Antibody substitutions against a bacterial peptidylprolyl isomerase

An arginine on a strand of our target, a bacterial peptidylprolyl isomerase, hydrogen-bonds to the backbone of the starting antibody's third heavy-chain loop. Every structure and binding effect here, however plausible, is computed rather than measured.

Target: DAEKAPLTTENFVQYVKDGHYNGTVFHRVIKGFMIQGGGFEAGMSQKKTRATIQNEADNGLKNKKYSIAMARAMEPHSASAQLFINSSGNDFLNHSGKNVQGWGYAVF

Starting antibody Fv: VH: EVQLVQSGPEVKKPGASIKVSCRASGYTFNNYEITWVRQAPGQGLEWMGWIRPYNGNTNSAQKFQGRVTMTTDTSTSTAYMEVRSLRSDDTAVYYCAREELAPFTDYYEDYWGQGTLVTVSS VL: DIVMTQSPLSLPVTLGQPASISCRSSRGLQEGDTLVELNWFQQRPGQSPRRLIHNAAFRDSGVPDRFSGSGSRTDFTLKISRVEAEDVGVYYCMQNLDDPYTFGQGTKVEIK

Co-folded model of the target and the binder:
Amino acid sequence: DAEKAPLTTENFVQYVKDGHYNGTVFHRVIKGFMIQGGGFEAGMSQKKTRATIQNEADNGLKNKKYSIAMARAMEPHSASAQLFINSSGNDFLNHSGKNVQGWGYAVF
Amino acid sequence: EVQLVQSGPEVKKPGASIKVSCRASGYTFNNYEITWVRQAPGQGLEWMGWIRPYNGNTNSAQKFQGRVTMTTDTSTSTAYMEVRSLRSDDTAVYYCAREELAPFTDYYEDYWGQGTLVTVSS
Amino acid sequence: DIVMTQSPLSLPVTLGQPASISCRSSRGLQEGDTLVELNWFQQRPGQSPRRLIHNAAFRDSGVPDRFSGSGSRTDFTLKISRVEAEDVGVYYCMQNLDDPYTFGQGTKVEIK
């Protein structure tokens, strides 16, 4: 959703154009919750990334079943290439406040 | 300072029930799954199941279904595991552990409670 | 259930020397385009377990680099490049591909 998550969408599209996701695997699968990928190739090689982006989770988009969102480190503004697909509705991942605990995960 | 502090040891008779508590602190309770593992004396580890605090969903090994109930109280950041109809072969140390659930990119670490010895003897 | 078989079950080692622990599963531990679902745990005497390795080869945070994991499909190895006194304990492999998750029997590492 480029209107509500323009930085996240632009970042994702650039990684796609760069072929970044080619050969990557879903390196973290949690049944009934989500699948996470975009960081590692088969054989467990981590791919290089560009600079991190601002977390746009405060845009009103929700972590509904089958939505795609950015994975990140604990610091809220740390996403780069890794993403996850929600296997269920995961409301606890939604933005609830501008702080470390509540910033949430940006759907796009 | 992540901590999982479990309730103290207990001695039970066959046929009784036990409810082990696991109080969590130092982290966002909903971001992590709680797993229960037991270890009979002198034996290896046995997975019992997990519970996800954010929605209350559970999954347990079939051998425990019908006698084990896992719950959480998010207001106190506490997980509970109850075993009903205890038998002598349920004598074990029962551990809770947290498993990363949130989609972090660079941090993988488990934390375990100190264990709760439950002795079932007649 | 997926059976996990460790060898040896007892491993006396000399301080400063390498150690190697084998784990074999009764079926392959990878599905589709995912990583292998095999983990290694350490339990020091009188302590709770701790995960050392996830997905066969990735060290958990804070785990010393003398620990390494390898393997694929059904055959996996945990290596300690230079054993230290604090490495005494029981090591378990564990699969988390299929319910119920299962552990190997454990390998007791002790200093000879």

That arginine is Arg28. Antibody residues carry HC (heavy chain) or LC (light chain), and unlabelled residues are the target's. Numbering is sequential along each chain. Each mutant is made from, and compared with, the current lead, initially the starting design.

1. Q: LC Phe58 rests against the target's Phe40 and Met44. Tag LC p.Phe58Asn: better, worse or tie? A: Worse, by prediction. The asparagine keeps Met44 but loses Phe40, and HC Thr28 loses its hydrogen bond to Gln101. In this background, a small amide probably covers the nonpolar patch less well than a ring.

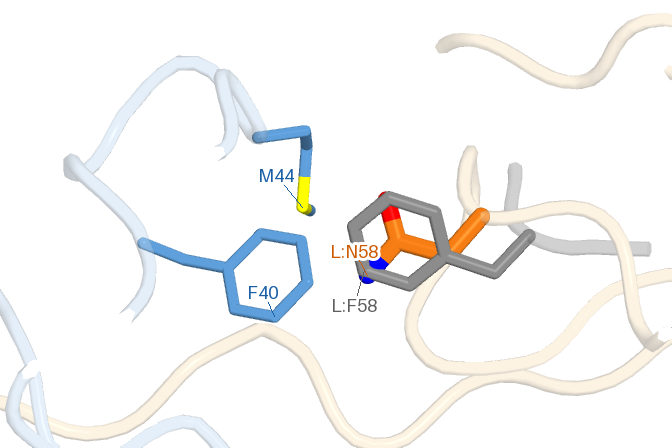
LC p.Phe58Asn beside Phe40 and Met44, with the old side chain gray, the new one orange and target residues blue. In every panel, a dashed line is a polar contact in that particular model; a bond that most other predictions lack is treated as absent in the text.

2. Q: LC Asp98 only grazes Lys31. True or false: LC p.Asp98Glu would boost predicted affinity? A: False; it stays about level. The glutamate also just brushes Lys31, while HC Asp106 gains contact with Ala73. A longer acid seems to add little at this edge.

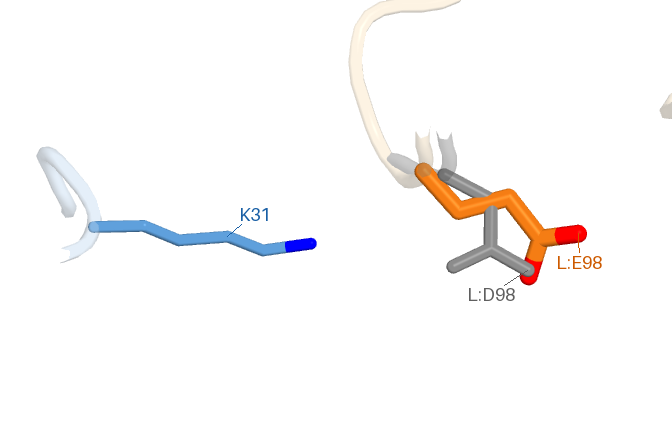
LC p.Asp98Glu near Lys31.

3. Q: HC Leu101 lies against Ile30 and Phe33, HC Phe104 against Ala73 and Met74 with a backbone hydrogen bond to Gln36, and LC Leu35 against Val25, His27 and Met44. What happens with HC p.Leu101Ile, HC p.Phe104Pro and LC p.Leu35Ser? A: Predicted binding deteriorates sharply. No reliable complex emerges. Reshaping these nonpolar contacts together may be too much, but the blame cannot be divided.

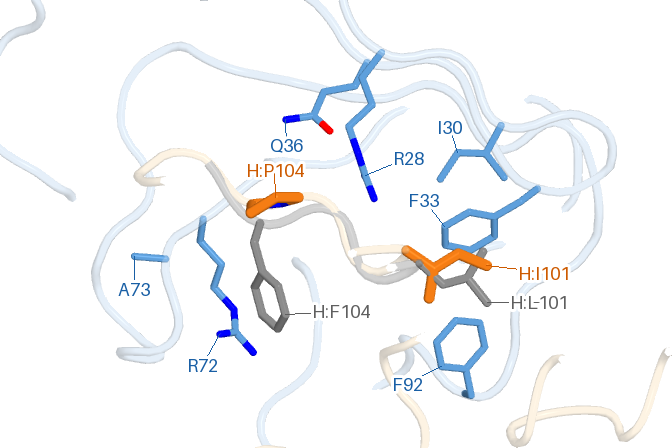
HC p.Phe104Pro and p.Leu101Ile among Arg28, Ile30, Phe33, Gln36 and Ala73.

4. Q: HC Arg52 hydrogen-bonds to the backbone of Lys31. Is HC p.Arg52Phe better, worse or a tie? A: Far worse, by prediction, and its placement is uncertain. A phenyl ring cannot donate that bond and may fit poorly here, though no contacts are available to confirm this.

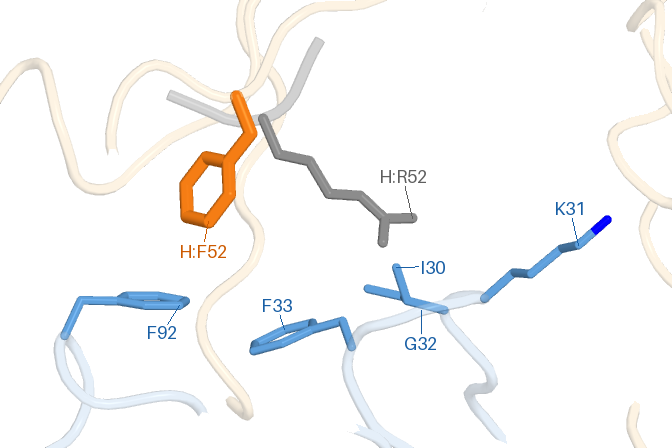
HC p.Arg52Phe near Ile30, Lys31 and Phe33.

5. Q: HC Phe104 meets Gln36, Ala73 and Met74, LC Asp33 bonds backbone to backbone with Phe26, and LC Ala57 touches Met44. True or false: HC p.Phe104Pro, LC p.Asp33Gly and LC p.Ala57Leu together would raise affinity? A: False; predicted affinity goes down. Both backbone bonds survive, but the proline trades Ala73 and Met74 for Arg28, and the leucine trades Met44 for Gly43. Leaving those methionines may outweigh the new backbone bonds formed elsewhere.

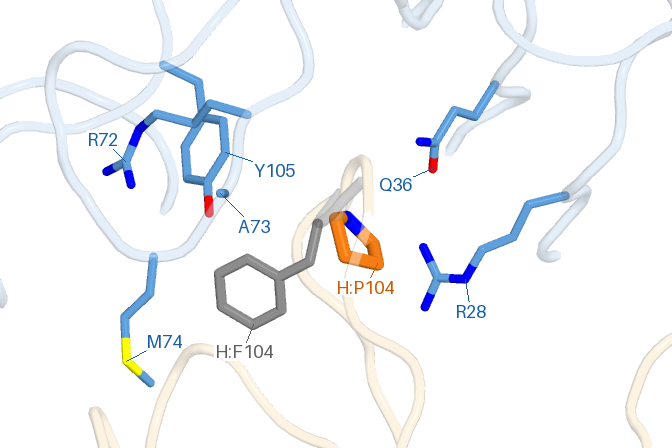
HC p.Phe104Pro with Arg28, Gln36, Ala73 and Met74.

6. Q: HC Asn31 touches Phe92, LC Leu97 bonds through its backbone to Lys31, and LC Asp98 skims that lysine. What follows from HC p.Asn31Gly, LC p.Leu97Ile and LC p.Asp98Glu? A: Predicted binding stays about level. The isoleucine keeps the backbone bond, and the glutamate finds no lasting partner. The glycine hardly reaches Phe92, but HC Leu101 now does, perhaps compensating.

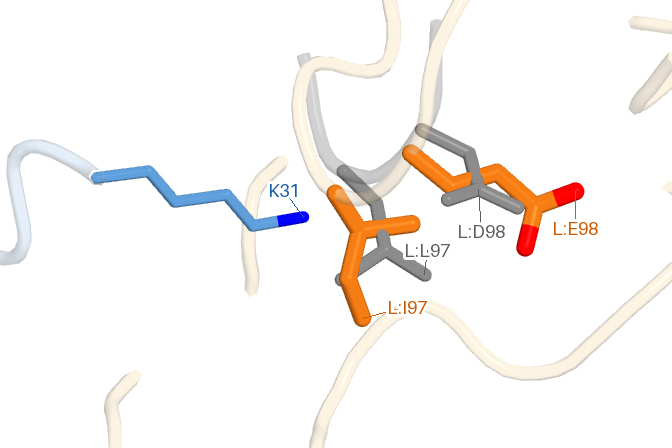
LC p.Leu97Ile and p.Asp98Glu beside Lys31.

7. Q: HC Tyr32 grazes Met74, HC Tyr54 contacts Phe33 and Phe92 and hydrogen-bonds to Asn90, and HC Leu101 meets Ile30 and Phe33. How would you tag HC p.Tyr32Arg, p.Tyr54Ser and p.Leu101Lys together? A: Far worse, by prediction, with no dependable binding arrangement. Putting charges by a nonpolar surface while removing rings is a plausible cause.

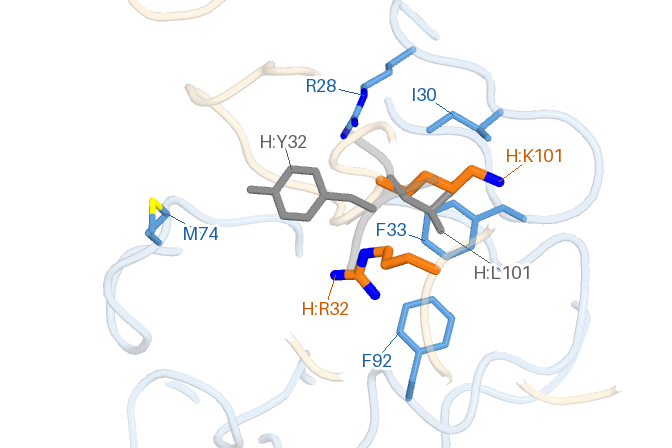
HC p.Leu101Lys and p.Tyr32Arg near Ile30, Phe33, Met74 and Phe92.

8. Q: HC Asn31 sits against Phe92. True or false: HC p.Asn31Tyr would boost affinity? A: True, predicted affinity goes up, and this mutant becomes the current lead. The tyrosine touches both Phe92 and Tyr105. Its broad ring probably suits these aromatic neighbours well enough to offset the loss of hydrogen bonds from HC Thr28 to Gln101 and LC Asp33 to Phe26.

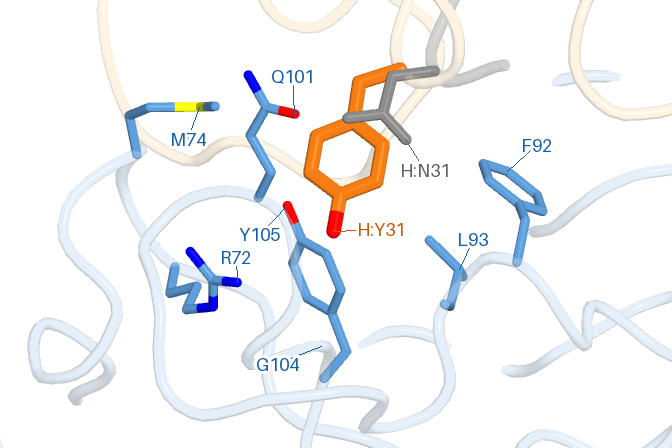
HC p.Asn31Tyr with Phe92, Leu93, Gln101 and Tyr105.

9. Q: The backbone of HC Glu100 hydrogen-bonds to Arg28. What does HC p.Glu100Asp do to binding? A: It is predicted to stay about level. The bond persists, presumably because a main-chain interaction is little affected by shortening the acid.

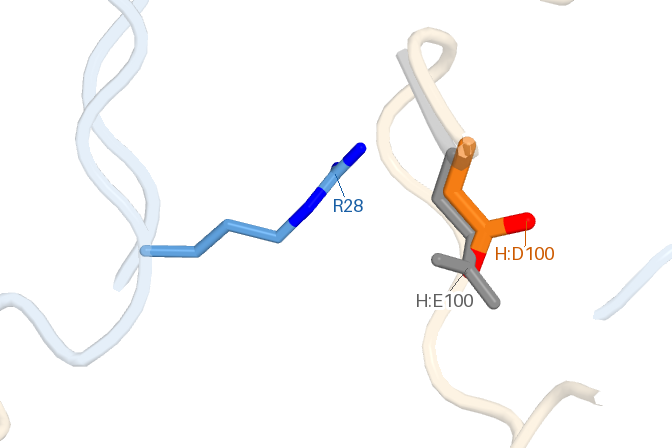
HC p.Glu100Asp beside Arg28.

10. Q: HC Tyr31 touches Phe92 and Tyr105. HC Pro103 nestles among Met34, Phe84, Leu93 and Tyr105, bonding to the Arg72 backbone, and LC Asp33 now grazes Phe26. Better, worse or tie for HC p.Tyr31Ile, HC p.Pro103Ala and LC p.Asp33Ile? A: Far worse, by prediction. HC Ile31 loses Tyr105. The alanine keeps Arg72 and Phe84 and adds Ala71, but loses Met34, Leu93 and Tyr105. An underfilled pocket may contribute, and renewed contact between LC Ile33 and Phe26 does not rescue the mutant.

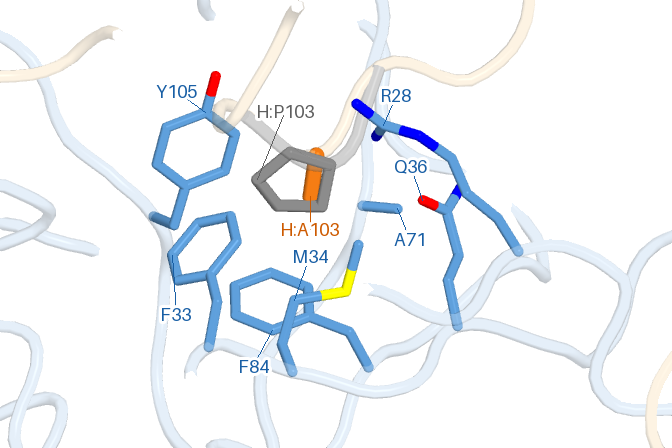
HC p.Pro103Ala among Met34, Ala71, Phe84 and Tyr105.

11. Q: HC Asn57 has no lasting target contact, LC Leu35 touches His27 and Met44, and LC Phe58 now touches only Met44. True or false: HC p.Asn57Lys, LC p.Leu35Met and LC p.Phe58Asn would improve affinity? A: True, predicted affinity rises, and the current lead takes all three. The methionine keeps the leucine's partners, reaches Phe40 and bonds backbone to backbone with His27. Neither the lysine nor the asparagine engages steadily. The flexible methionine may cover for the ring whose removal hurt earlier, but its effect is not isolated.

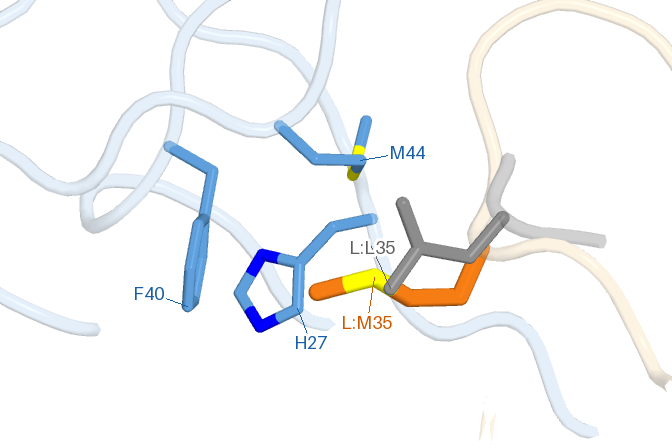
LC p.Leu35Met with His27, Phe40 and Met44, the old binder laid onto the new pose.

12. Q: HC Leu101 and HC Ala102 both bond through their backbones to Arg28, the former touching Ile30 and Phe33, the latter Tyr105. HC Tyr108 lies on Met74 and bonds to its backbone. What happens with HC p.Leu101Thr, p.Ala102Ile and p.Tyr108Gln? A: Predicted binding deteriorates greatly. The threonine and glutamine lose their hydrogen bonds and merely brush the target. The isoleucine adds Leu93, but HC Tyr31 and HC Pro103 lose it. Smaller polar side chains likely leave the nonpolar surfaces poorly covered.

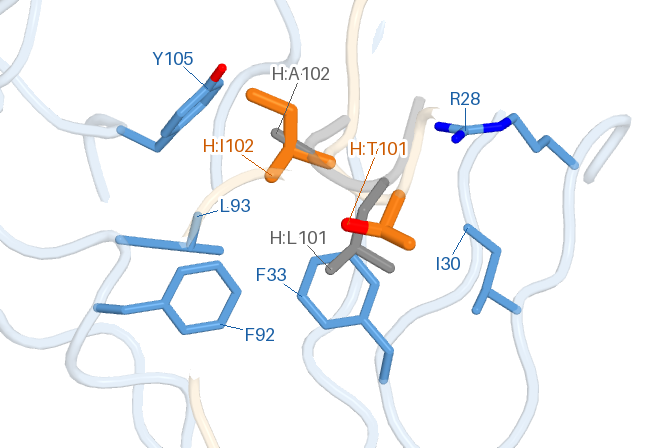
HC p.Ala102Ile and p.Leu101Thr with Arg28, Ile30, Phe33, Leu93 and Tyr105.

13. Q: HC Tyr31 contacts Phe92, Leu93 and Tyr105, HC Tyr54 contacts Phe92, and HC Asp106 skims Ala73. Which tag fits HC p.Tyr31Val, p.Tyr54Arg and p.Asp106Ser? A: Far worse, by prediction, and the antibody cannot be placed with confidence. Stripping both rings from around Phe92 is a reasonable suspect.

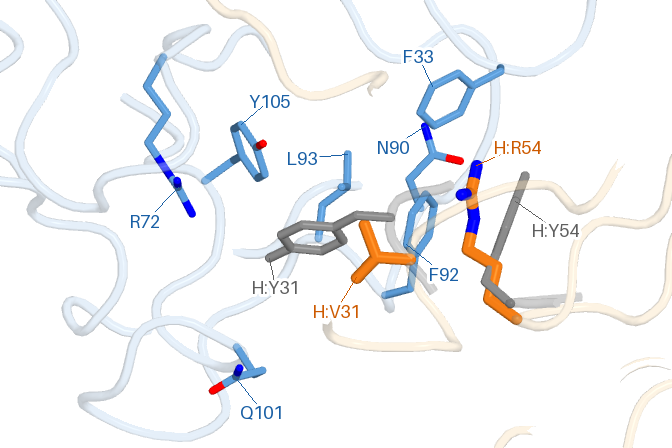
HC p.Tyr31Val and p.Tyr54Arg near Phe92, Leu93 and Tyr105, the variant laid onto the earlier design's pose.

14. Q: HC Tyr54 touches Phe92, HC Leu101 engages Arg28, Ile30 and Phe33, and LC Asp33 touches Val25. True or false: HC p.Tyr54Ile, HC p.Leu101Tyr and LC p.Asp33Glu would boost affinity? A: False; predicted affinity falls steeply. The isoleucine keeps Phe92, while the glutamate only grazes Val25 and Phe26. The tyrosine adds Phe92 but loses the Arg28 bond, and HC Ala102 leaves Tyr105, so the bulkier ring may displace the loop.

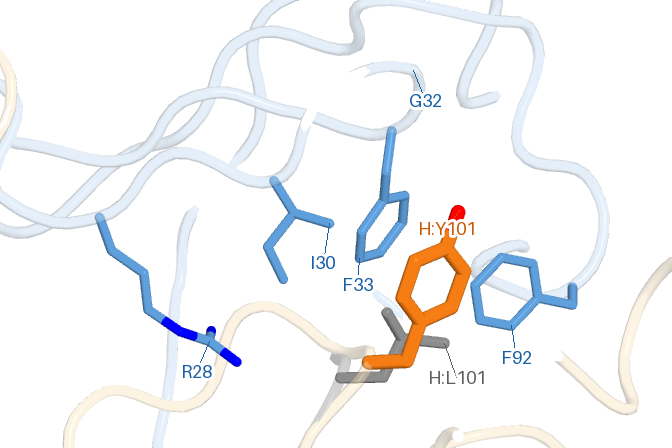
HC p.Leu101Tyr among Arg28, Ile30, Phe33 and Phe92.

15. Q: HC Phe104 meets Gln36 and Met74, and LC Thr34 meets His27 and Val29. HC Thr105 touches Ala71, Arg72 and Gln82 and bonds to the backbones of Arg72 and Ala73. What follows from HC p.Phe104Tyr, HC p.Thr105Leu and LC p.Thr34Leu? A: Predicted binding deteriorates markedly. HC Leu105, lacking a hydroxyl, loses the Ala73 bond, and LC Leu34 swaps His27 for Phe26. The new tyrosine reaches Tyr105, which HC Tyr31 and HC Ala102 lose. Crowding and the missing bond may both matter.

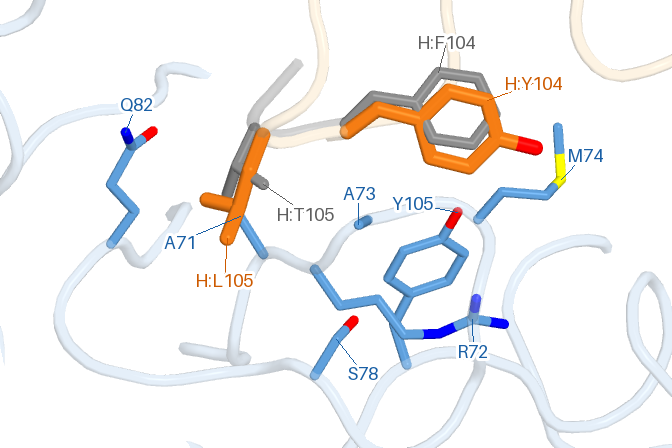
HC p.Thr105Leu and p.Phe104Tyr with Ala71, Arg72, Ala73, Met74 and Tyr105.

16. Q: HC Thr28 touches Gln101, while HC Tyr107 and LC Asn58 have no regular partners. Tag HC p.Thr28Val, HC p.Tyr107Trp and LC p.Asn58Phe: better, worse or tie? A: Better, by prediction, and all three enter the current lead. The valine adds Met74, the tryptophan reaches His27 and Phe40, and the restored phenylalanine meets Phe40. Wider nonpolar coverage probably explains the gain, though each share is unknown.

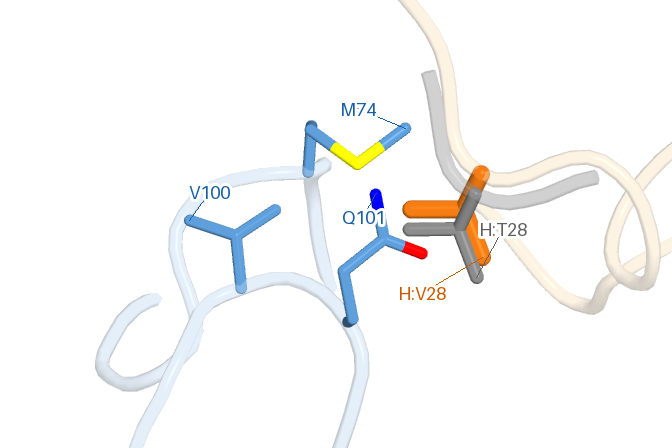
HC p.Thr28Val beside Met74, Val100 and Gln101.

17. Q: HC Tyr31 contacts Phe92 and Tyr105, HC Arg52 now only skims Ile30, Lys31 and Phe33, and HC Tyr54 contacts Phe92. True or false: HC p.Tyr31Leu, p.Arg52Asn and p.Tyr54Phe would raise affinity? A: False; predicted affinity drops sharply, and no trustworthy complex forms in the model. Losing the ring of HC Tyr31 may contribute, but there are no contacts to settle the cause.

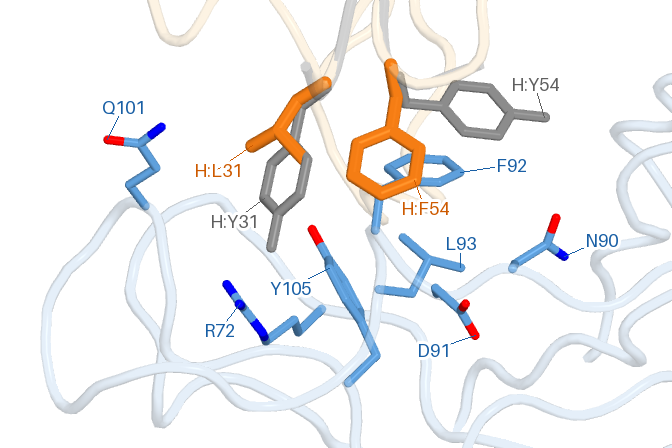
HC p.Tyr31Leu and p.Tyr54Phe near Asn90, Phe92 and Tyr105.

The best design is mutant 16, with a confidently modelled interface and far better predicted binding than the start. It carries HC p.Thr28Val, p.Asn31Tyr, p.Asn57Lys and p.Tyr107Trp, plus LC p.Leu35Met, with LC Phe58 restored.

Final Fv: VH: EVQLVQSGPEVKKPGASIKVSCRASGYVFNYYEITWVRQAPGQGLEWMGWIRPYNGKTNSAQKFQGRVTMTTDTSTSTAYMEVRSLRSDDTAVYYCAREELAPFTDWYEDYWGQGTLVTVSS VL: DIVMTQSPLSLPVTLGQPASISCRSSRGLQEGDTMVELNWFQQRPGQSPRRLIHNAAFRDSGVPDRFSGSGSRTDFTLKISRVEAEDVGVYYCMQNLDDPYTFGQGTKVEIK

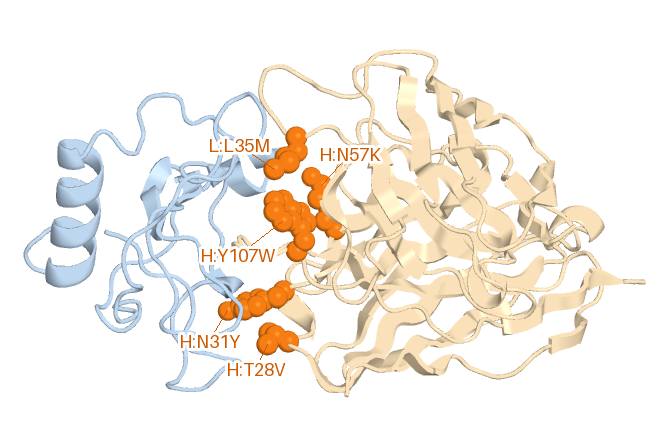
The whole final complex, with the target pale blue, the binder pale orange and side chains that differ from the start as orange spheres.

What does this target want? The predictions favor a third heavy-chain loop whose backbone bonds to Arg28, Gln36 and Arg72. Along it, they favor HC Leu101 against Ile30 and Phe33, a small HC Ala102, HC Pro103 in the hydrophobic pocket, HC Thr105 bonding to Ala73, and the rings of HC Phe104 and HC Tyr108 on Met74.

Around that core, they favor aromatic HC Tyr31 against Phe92 and Tyr105, the only gain traced to a single substitution, with HC Tyr54 alongside. Nonpolar HC Trp107, LC Met35 and LC Phe58 cover the His27, Phe40 and Met44 patch, and HC Val28 reaches Met74. Either acid appears acceptable at HC 100 and LC 98.

The predictions disfavor phenylalanine at HC 52 and, in the starting background, asparagine at LC 58. They also discourage replacing HC Leu101, HC Tyr54 or HC Tyr31, or refitting HC 102 to 105, although that evidence comes entirely from combined substitutions.